# Reading a Minibinder Interface: P27 Family Phage Terminase Small Subunit

The target is the P27 family phage terminase small subunit from Lactobacillales, possibly one domain of it.

Target sequence: MAISLTKIKNTLLSKIDKEDSVEVEKVERYIYLVKLLRHLTDIVDKEGATTVTNNGPQKFTKPHPALVELSKINSQLIALEKTFNFRPVVKDKAKLAVLKNSDDDKRVSLV

Starting minibinder sequence: SEELERELAELWKEIAQAEDAKVTKRLLRRAKKLYEEIEESGVDSYAKKYSVKLLIRFIERNLKAYEKAEAAAQ

Predicted complex (target, then binder):
């Protein structure tokens, strides 16, 4: 399941205008959030997906508290992913100029 | 697509609150259906695909824990 962070970063960088520093910053933020997500996942994996809460002689099995944070990070990643200004994949400048002249200005959402 | 995102967010909220095997089992069925819908949609989104796979993994682990706890209480 875990794809290399370098591969994810390079894929995103290949789809954006690298001269647009806001887009580059979004890539850095995306990678940071993936790292954080993976760190929290490892904690839950090691501690168990549920916890036991003692209240006197009673024990209660409850969801691990990090699941709330994982939910938030997952939402942030999905939202950030939607904000990328991805460019059509073209192999040379001549094809890119043709695409601009054709008024085919649809955003491609690939990650 | 917007519907898939809404269901995914709702399932994450619900797994963080679910405290018994019955509720968790329902979440598992919903999450597996969502996974199939995301795969069938052809969505090219690392975040959505990773999120639903992770969600199912945690639902399955939580289900096992609740089933064990409930069996011990009987």
């Amino acid at each position: 399941m875990a794809i290399s962070l370098t591969k994810i970063k390079n894929t995103l960088l290949s789809k954006i205008d690298k001269e647009d520093s806001v887009e580059v910053e979004k890539v850095e933020r995306y990678i940071y959030l993936v790292k954080l997500l993976r760190h929290l996942t490892d904690i839950v994996d090691k501690e168990g997906a549920t916890t036991v809460t003692n209240n006197g002689p009673q024990k209660f099995t409850k969801p691990h508290p990090a699941l709330v944070e994982l939910s938030k990070i997952n939402s942030q990643l999905i939202a950030l992913e939607k904000t990328f200004n991805f460019r059509p994949v073209v192999k040379d400048k001549a094809k890119l100029a043709v695409l601009k002249n054709s008024d085919d200005d649809k955003r491609v959402s690939l990650v | 697509s917007e519907e898939l995102e809404r269901e995914l967010a709702e399932l994450w909220k619900e797994i963080a609150q679910a405290e018994d095997a019955k509720v968790t089992k329902r979440l598992l069925r919903r999450a597996k259906k969502l996974y199939e819908e995301i795969e069938e949609s052809g969505v090219d989104s690392y975040a959505k695909k990773y999120s639903v796979k992770l969600l199912i993994r945690f639902i399955e682990r939580n289900l096992k824990a609740y089933e064990k706890a409930e069996a011990a209480a009987q």

Everything said here about structure and binding comes from computed predictions, not from laboratory measurement.

## Step 1

The starting design is the first incumbent. Its helix 3 carries Tyr46, which lies against the target's Ile3, Ile8, Tyr30 and Val111 and hydrogen-bonds to Arg38, while its backbone bonds to Glu81. Tyr66, further along the helix, rests on Thr50 and Thr61. Leu4, in helix 1, has no lasting contact with the target. What happens with Leu4 to Arg, Tyr46 to Phe and Tyr66 to Phe together?

The trio is predicted to impair binding, so the incumbent stays. Phe46 keeps Ile3, Ile8 and Tyr30 and reaches Val34, but both hydrogen bonds at this position are gone. Phe66 now touches Thr61 and Pro63, and Arg4 still meets nothing. The whole binder also settles differently on the target, so the contacts cannot say which change is responsible.

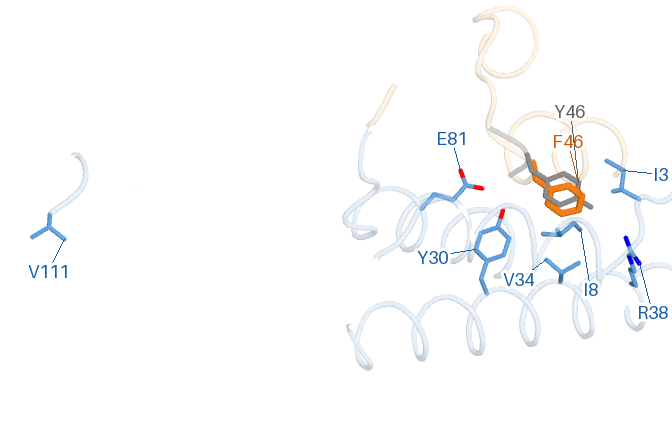
Close-up of Tyr46 to Phe, with the old side chain in gray, the new one in orange, and target residues including Ile3, Ile8, Tyr30, Arg38 and Glu81 in blue. In every panel, a dashed line is a polar contact in that particular model; the text follows the consensus of the predictions, so the two can differ.

## Step 2

Tyr66 to Phe returns, this time with Asn62 to Ala. Asn62 is also in helix 3, against the target's Ala49 and Thr50. How does the pair compare with the incumbent?

It is predicted to improve binding, and both changes are carried forward. Phe66 keeps Thr50 and Thr61, while the smaller Ala62 only grazes Ala49 and Thr50. Neither old side chain is seen hydrogen-bonding to the target, so a likely reason is that their polar groups were being covered without any return.

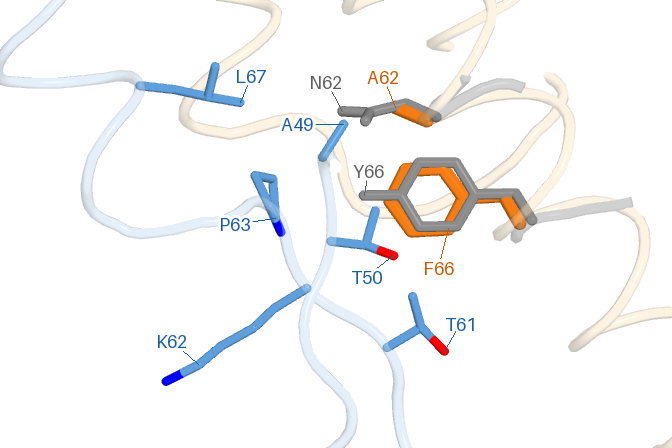
Close-up of Tyr66 to Phe and Asn62 to Ala, with target residues including Ala49, Thr50, Thr61 and Pro63.

## Step 3

Helix 3 also holds Phe58, set among the target's Thr41, Val44, Leu67 and Leu70. In helix 1, Glu5 touches Ile78 and forms a salt bridge with Lys82. What if Phe58 becomes Thr, Glu5 becomes Ala and Phe66 becomes Leu?

Predicted affinity falls steeply, and the incumbent stands. The model gives no trustworthy placement for this variant, so there are no new contacts to read. Thr is smaller and more polar than Phe, which probably suits the greasy surroundings of position 58 poorly, though the other two changes may share the blame.

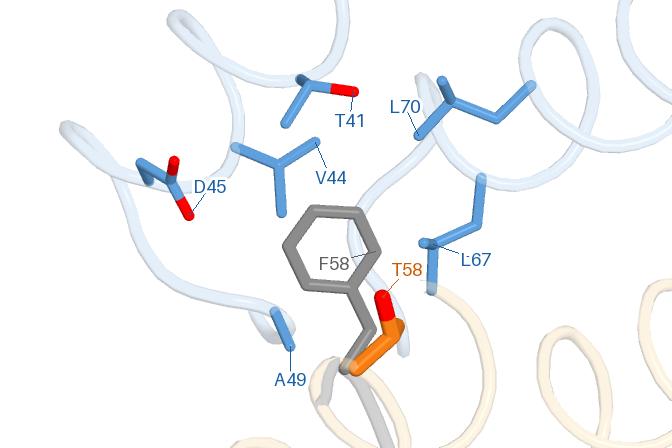
Close-up of Phe58 to Thr, the variant laid onto the earlier design's pose, with target residues including Thr41, Val44, Leu67 and Leu70.

## Step 4

Ala16, in helix 1, sits against the target's Leu67 and Val68. Two loop residues, Ala18 and Asp44, lightly touch Pro63 and Val111. Can larger side chains do more here, with Ala16 to Tyr, Ala18 to Ile and Asp44 to Leu?

The combination is predicted to weaken binding greatly and is not kept. Tyr16 leaves Leu67 and Val68 for Pro63, Ile18 just brushes Thr61, and Leu44 gains Glu81 and Phe86. Elsewhere, Trp12 loses Asn74, and Ala65 and Phe66 lose Thr50. Tyr may simply be too bulky for the place Ala16 occupied.

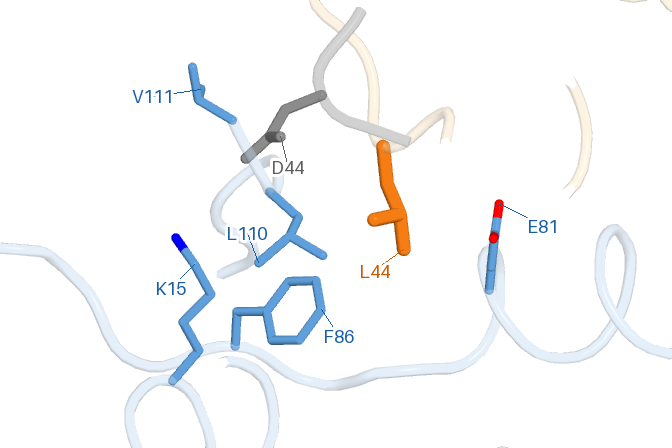
Close-up of Asp44 to Leu, with target residues including Glu81, Phe86 and Val111.

## Step 5

Two arginines in helix 3, Arg57 and Arg61, form salt bridges with the target's Asp45, and Arg61 also hydrogen-bonds to that residue's backbone. Ala47, at the start of the helix, lies against Leu77 and Ile78, and its backbone bonds to Glu81. Are Arg57 to Lys, Arg61 to Ala and Ala47 to Ile tolerated together?

The set is predicted to be harmless, leaving binding about where it was, and the incumbent is retained. Lys57 preserves the salt bridge with Asp45, which may be why losing Arg61's contacts costs so little. Ile47 keeps Leu77 but gives up Ile78 and the backbone bond.

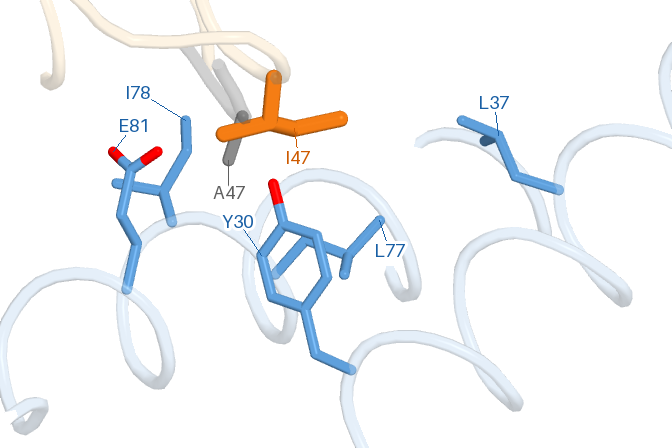
Close-up of Ala47 to Ile, with target residues including Leu77, Ile78 and Glu81.

## Step 6

Ser45, in the loop before helix 3, hydrogen-bonds to the target's Glu81. Ser51 touches Asn74, and Ala65 touches Thr50. What follows from Ser45 to Val, Ser51 to Ala and Ala65 to Thr?

Binding is predicted to be much weaker, so none of the three is adopted. Ala51 and Thr65 hold the same neighbors as before. Val45, however, rests on Glu81 and Phe86 without a hydrogen bond, and an oily side chain is a plausible mismatch for a charged glutamate.

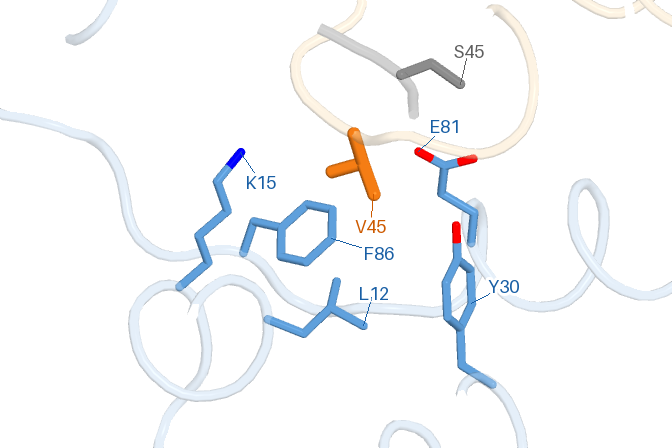
Close-up of Ser45 to Val, with target residues including Glu81 and Phe86.

## Step 7

Does the tyrosine site accept a long, charged chain? Here Tyr46 becomes Lys and Ser51 becomes His. In the incumbent, Tyr46 still has the contacts listed in Step 1, and Ser51 lies against the target's Asn74.

These changes are predicted to be strongly harmful, and the incumbent remains. Lys46 does little more than brush Ile3, and His51 turns up against Leu37 instead of Asn74. Ser45 loses its bond to Glu81, and Ala47 loses Leu77 and Ile78. Lys has no aromatic ring to fill the site and brings a positive charge near Arg38, a likely part of the problem.

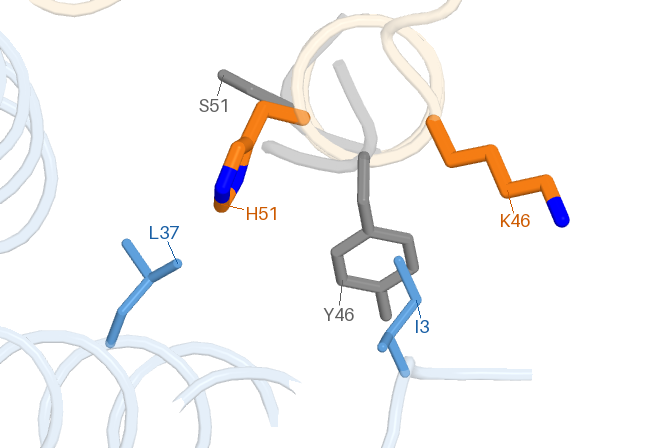
Close-up of Tyr46 to Lys and Ser51 to His, the old binder laid onto the new pose, with target residues Ile3 and Leu37.

## Step 8

Late in helix 3, Ala62 grazes the target's Ala49 and Thr50, and Ala69 grazes Thr61. What do Ala62 to Ser and Ala69 to Leu do?

Predicted affinity falls by a large margin, and the incumbent keeps both alanines. Yet Ser62 touches the same residues as lightly as before, and Leu69 makes firmer contact with Thr61. The contacts do not explain the result.

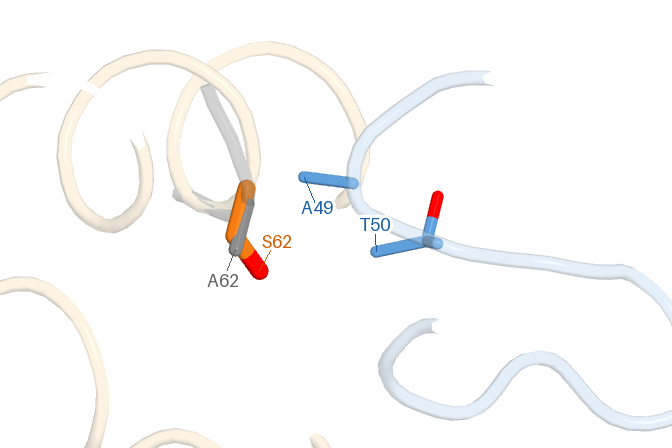
Close-up of Ala62 to Ser, with target residues Ala49 and Thr50.

## Step 9

Consider Phe58 to Trp, a larger aromatic, alongside Leu54 to Ile and Ala47 to Val. Phe58 and Ala47 have the target contacts already described; Leu54, between them in helix 3, lightly touches Leu37, Thr41, Leu70 and Asn74. Is there room?

The trio is predicted to impair binding severely and is dropped. Trp58 still meets Thr41, Val44, Leu67 and Leu70, and Ile54 lies more firmly on Leu37 and Thr41. Val47 loses Ile78, and Tyr46 loses both Tyr30 and its backbone bond to Glu81. Trp's extra size may strain a site that Phe already fills, but the shared contacts do not prove it.

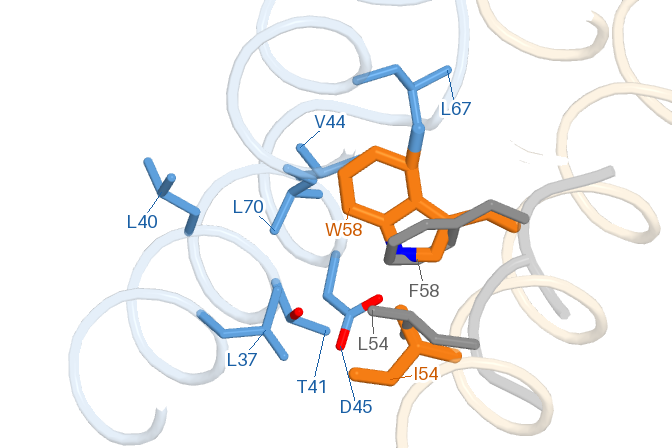
Close-up of Phe58 to Trp and Leu54 to Ile, with target residues including Leu37, Thr41, Leu67 and Leu70.

## Step 10

Glu5 pairs with the target's Lys82, and Ser45 bonds to Glu81. How does the incumbent fare with Glu5 to Tyr and Ser45 to Ala?

It fares far worse in prediction, and neither change is carried on. Tyr5 still lies against Ile78 and Lys82 and hydrogen-bonds to Glu81, but it has no charge with which to keep the salt bridge. Ala45 has no lasting contact. Losing two polar links at once is a reasonable explanation, though their shares cannot be separated.

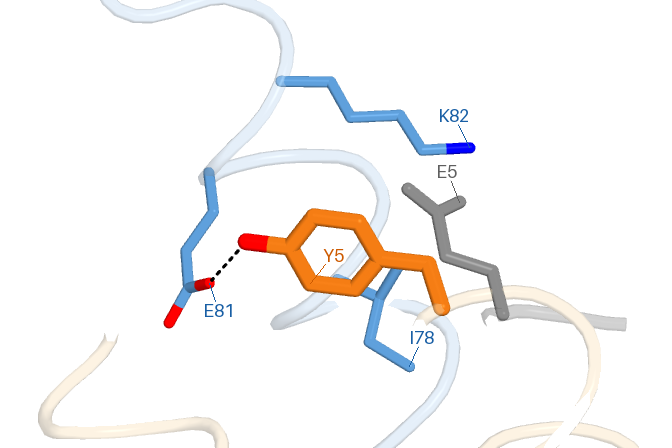
Close-up of Glu5 to Tyr, with target residues Ile78, Glu81 and Lys82.

## Step 11

Lys48, in helix 3, rests on the target's Ile78. In helix 1, Leu8 only skims Ile78, and Ala18, in the loop, skims Pro63. What comes of Lys48 to Arg, Leu8 to Phe and Ala18 to Leu?

Together they are predicted to weaken binding, and the incumbent is unchanged. Arg48 keeps Ile78 but sits near the like-charged Lys82. Phe8 and Leu18 make only slight contacts, with Ser71 and Lys62. The binder shifts as a whole, and Glu5 loses its salt bridge with Lys82, which probably contributes.

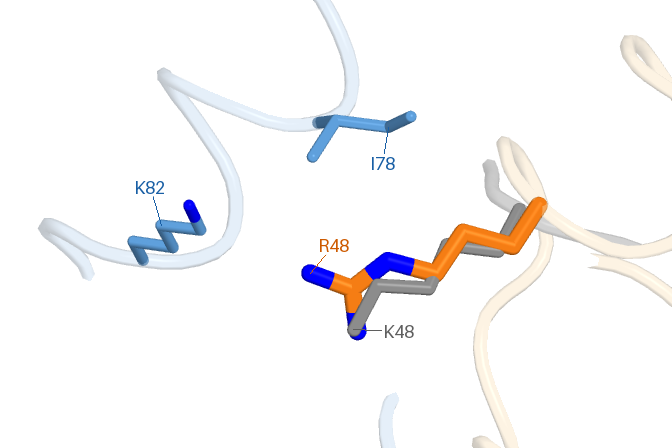
Close-up of Lys48 to Arg, with target residues Ile78 and Lys82.

## Step 12

What if the polar edge is altered at three points: Glu5 to Ile, Ser45 to Asp and Lys48 to Ser? Their old partners on the target are Ile78 and Lys82 for Glu5, Glu81 for Ser45, and Ile78 for Lys48.

Predicted affinity falls, and all three are set aside. Ile5 keeps Ile78 but not the salt bridge, and Ser48 scarcely reaches Ile78. Tyr46 also loses Ile8, Tyr30 and its bond to Arg38. Asp45 now sits close to Glu81, and repulsion between two negative charges is a likely cost.

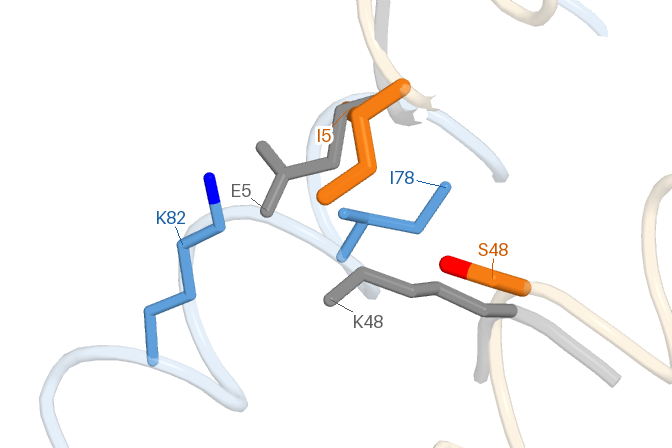
Close-up of Glu5 to Ile and Lys48 to Ser, with target residues Ile78 and Lys82.

## Step 13

Trp12, in helix 1, covers the target's Leu70, Ser71 and Asn74. Can leucine stand in for it and for Tyr46, with Ala65 to Ser added?

The combination is predicted to be very harmful, and the incumbent holds. Leu12 retains Ser71 and Asn74 but not Leu70. Leu46 moves to the target's Thr11 and Leu12, keeping only the backbone bond to Glu81. Ser65 gains a hydrogen bond to the backbone of Ala49, but the binder's overall placement shifts. Leucine is smaller than either aromatic and probably covers less of the surface.

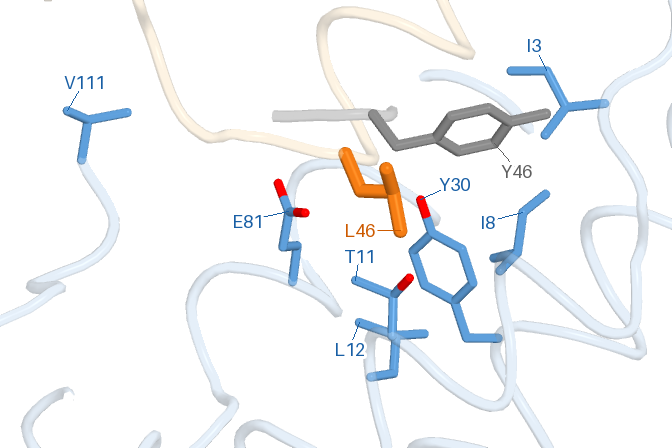
Close-up of Tyr46 to Leu, with target residues including Ile3, Ile8, Thr11, Leu12 and Tyr30.

## Step 14

Helix 1 offers Ile15, which lightly touches the target's Pro63 and Leu67, and Ala16, against Leu67 and Val68. Arg61 still has its salt bridge and backbone bond to Asp45. What do Ile15 to Leu, Ala16 to Ile and Arg61 to Gln do as a set?

The set is predicted to strengthen binding, and all three become part of the incumbent. Leu15 lies firmly on Leu67, and Ile16 keeps both of Ala16's partners. Gln61 hydrogen-bonds to Asp45 and to the backbone of Ala49. Trp12 loses Asn74. Greater oily surface facing Leu67 and Val68 is a plausible source of the gain, but no single change can be credited.

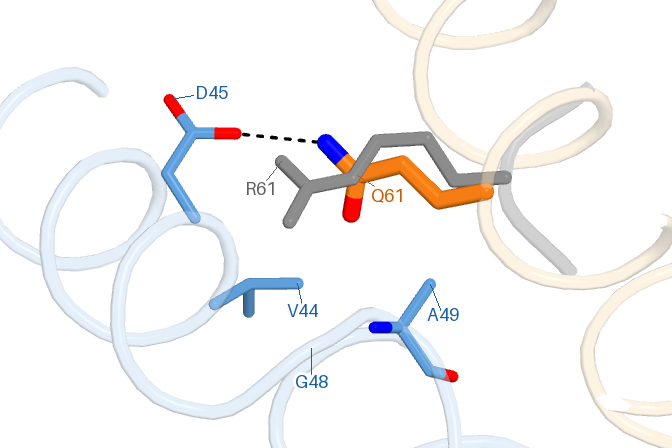
Close-up of Arg61 to Gln, with target residues including Asp45 and Ala49.

## Step 15

In the new incumbent, Leu54 rests against the target's Leu37 and Thr41. What happens when it becomes Gly, with Ala69 to Leu alongside?

The pair is predicted to impair binding, so Leu54 and Ala69 stay. Gly54 has no lasting contact, Leu69 merely grazes Thr61, and Phe58 loses Ala49. Glycine has no side chain to cover Leu37 and Thr41, which likely accounts for part of the loss.

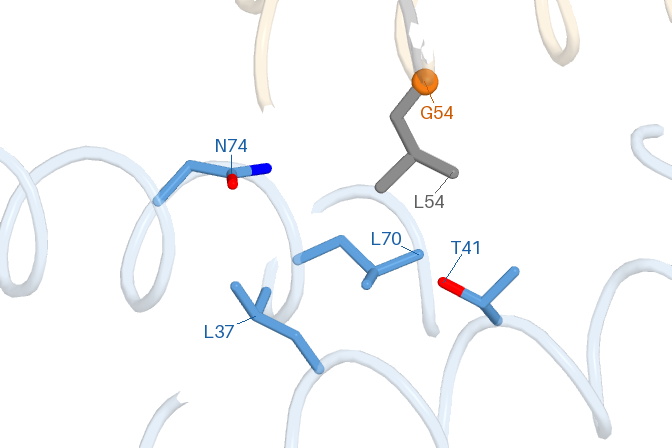
Close-up of Leu54 to Gly, with target residues including Leu37 and Thr41.

## Step 16

Tyr46 to Phe comes back, now with Ala65 to Gly. The incumbent's Tyr46 touches the target's Ile3, Ile8 and Tyr30, bonds to Arg38, and has its backbone bond to Glu81; Ala65 rests on Thr50. Does the tyrosine's hydroxyl matter here?

The predicted binding is about the same, and the incumbent is kept. Phe46 loses Ile3 and the Arg38 bond but retains Ile8, Tyr30 and the backbone bond. Gly65 only skims Thr50 and Thr61, while Phe66 gains Lys62 and Pro63. The aromatic ring may be doing most of the work at position 46.

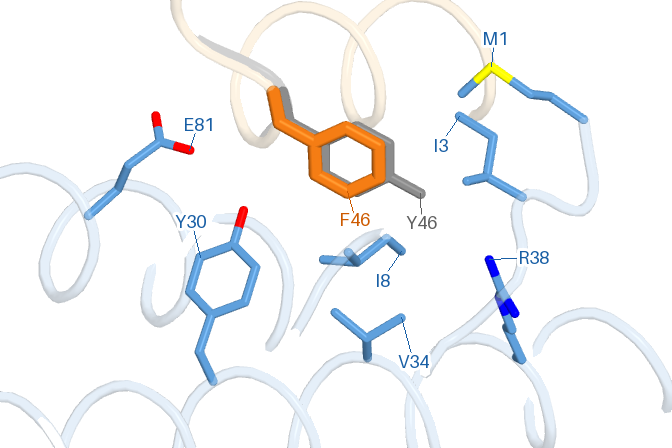
Close-up of Tyr46 to Phe, with target residues including Ile3, Ile8, Tyr30, Arg38 and Glu81.

## Step 17

The same two changes, Tyr46 to Phe and Ala65 to Gly, are joined by Lys22 to Arg. Lys22, in helix 2, has no lasting contact with the target. Does the extra change alter the picture?

It is predicted to make no real difference, and the incumbent stays in place. Phe46 and Gly65 behave as in Step 16, and Arg22 touches the target no more than Lys22 did. Swapping one positive residue for another away from the interface would be expected to matter little.

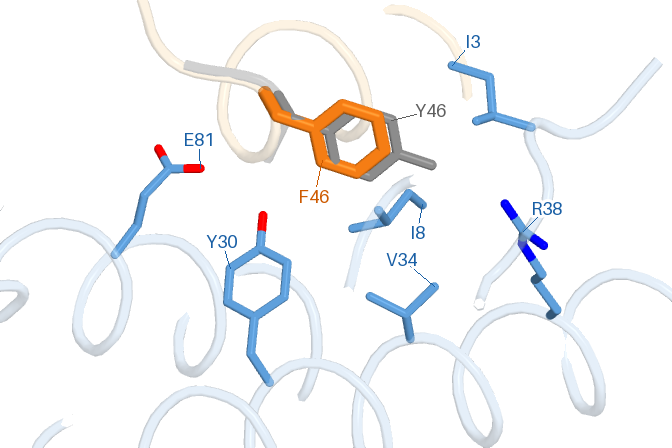
Close-up of Tyr46 to Phe, made alongside Lys22 to Arg and Ala65 to Gly, with target residues including Ile3, Ile8, Tyr30, Arg38 and Glu81.

## The best design

The overall best is the incumbent from Step 14, predicted to bind better than the starting design. It differs by Ile15 to Leu, Ala16 to Ile, Arg61 to Gln, Asn62 to Ala and Tyr66 to Phe.

Best minibinder sequence: SEELERELAELWKELIQAEDAKVTKRLLRRAKKLYEEIEESGVDSYAKKYSVKLLIRFIEQALKAFEKAEAAAQ

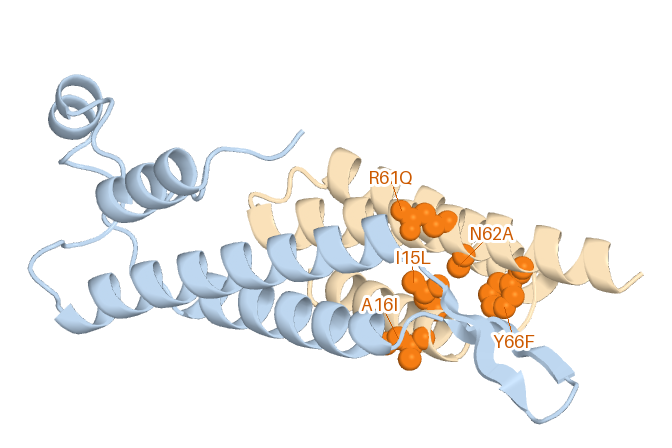
The whole final complex, with the target in pale blue, the binder in pale orange, and the side chains that differ from the start as orange spheres.

## What this target wants from a binder

The predictions favor an oily, well-fitted center. Phe58 belongs among the target's Thr41, Val44, Leu67 and Leu70; the sets containing Thr or Trp there both do far worse. Leu54 supports it against Leu37 and Thr41, and Trp12 covers Leu70 and Ser71. Leu15 and Ile16 suit Leu67 and Val68, whereas the set with Tyr16 fares badly.

Position 46 favors an aromatic residue. Tyr and Phe come out about equal in the later background, while sets with Lys or Leu fall far behind. Near Thr50 and Thr61, Phe66 works well, and a small, nonpolar Ala62 looks preferable to Asn or Ser, though neither comparison was made alone.

At the edge, charge and polarity need matching. Glu5 suits Lys82, a positive residue at 57 suits Asp45, and Ser45 suits Glu81, where sets with Val, Ala or Asp all lose ground. Position 61 is more forgiving: Ala is tolerated in one set, and Gln appears in the best design.

What to avoid, then, is an oily or negative side chain facing Glu81, a charged one in the site of Tyr46, and extra bulk where the fit is already close. Because most changes came in groups, these remain predicted tendencies rather than settled rules.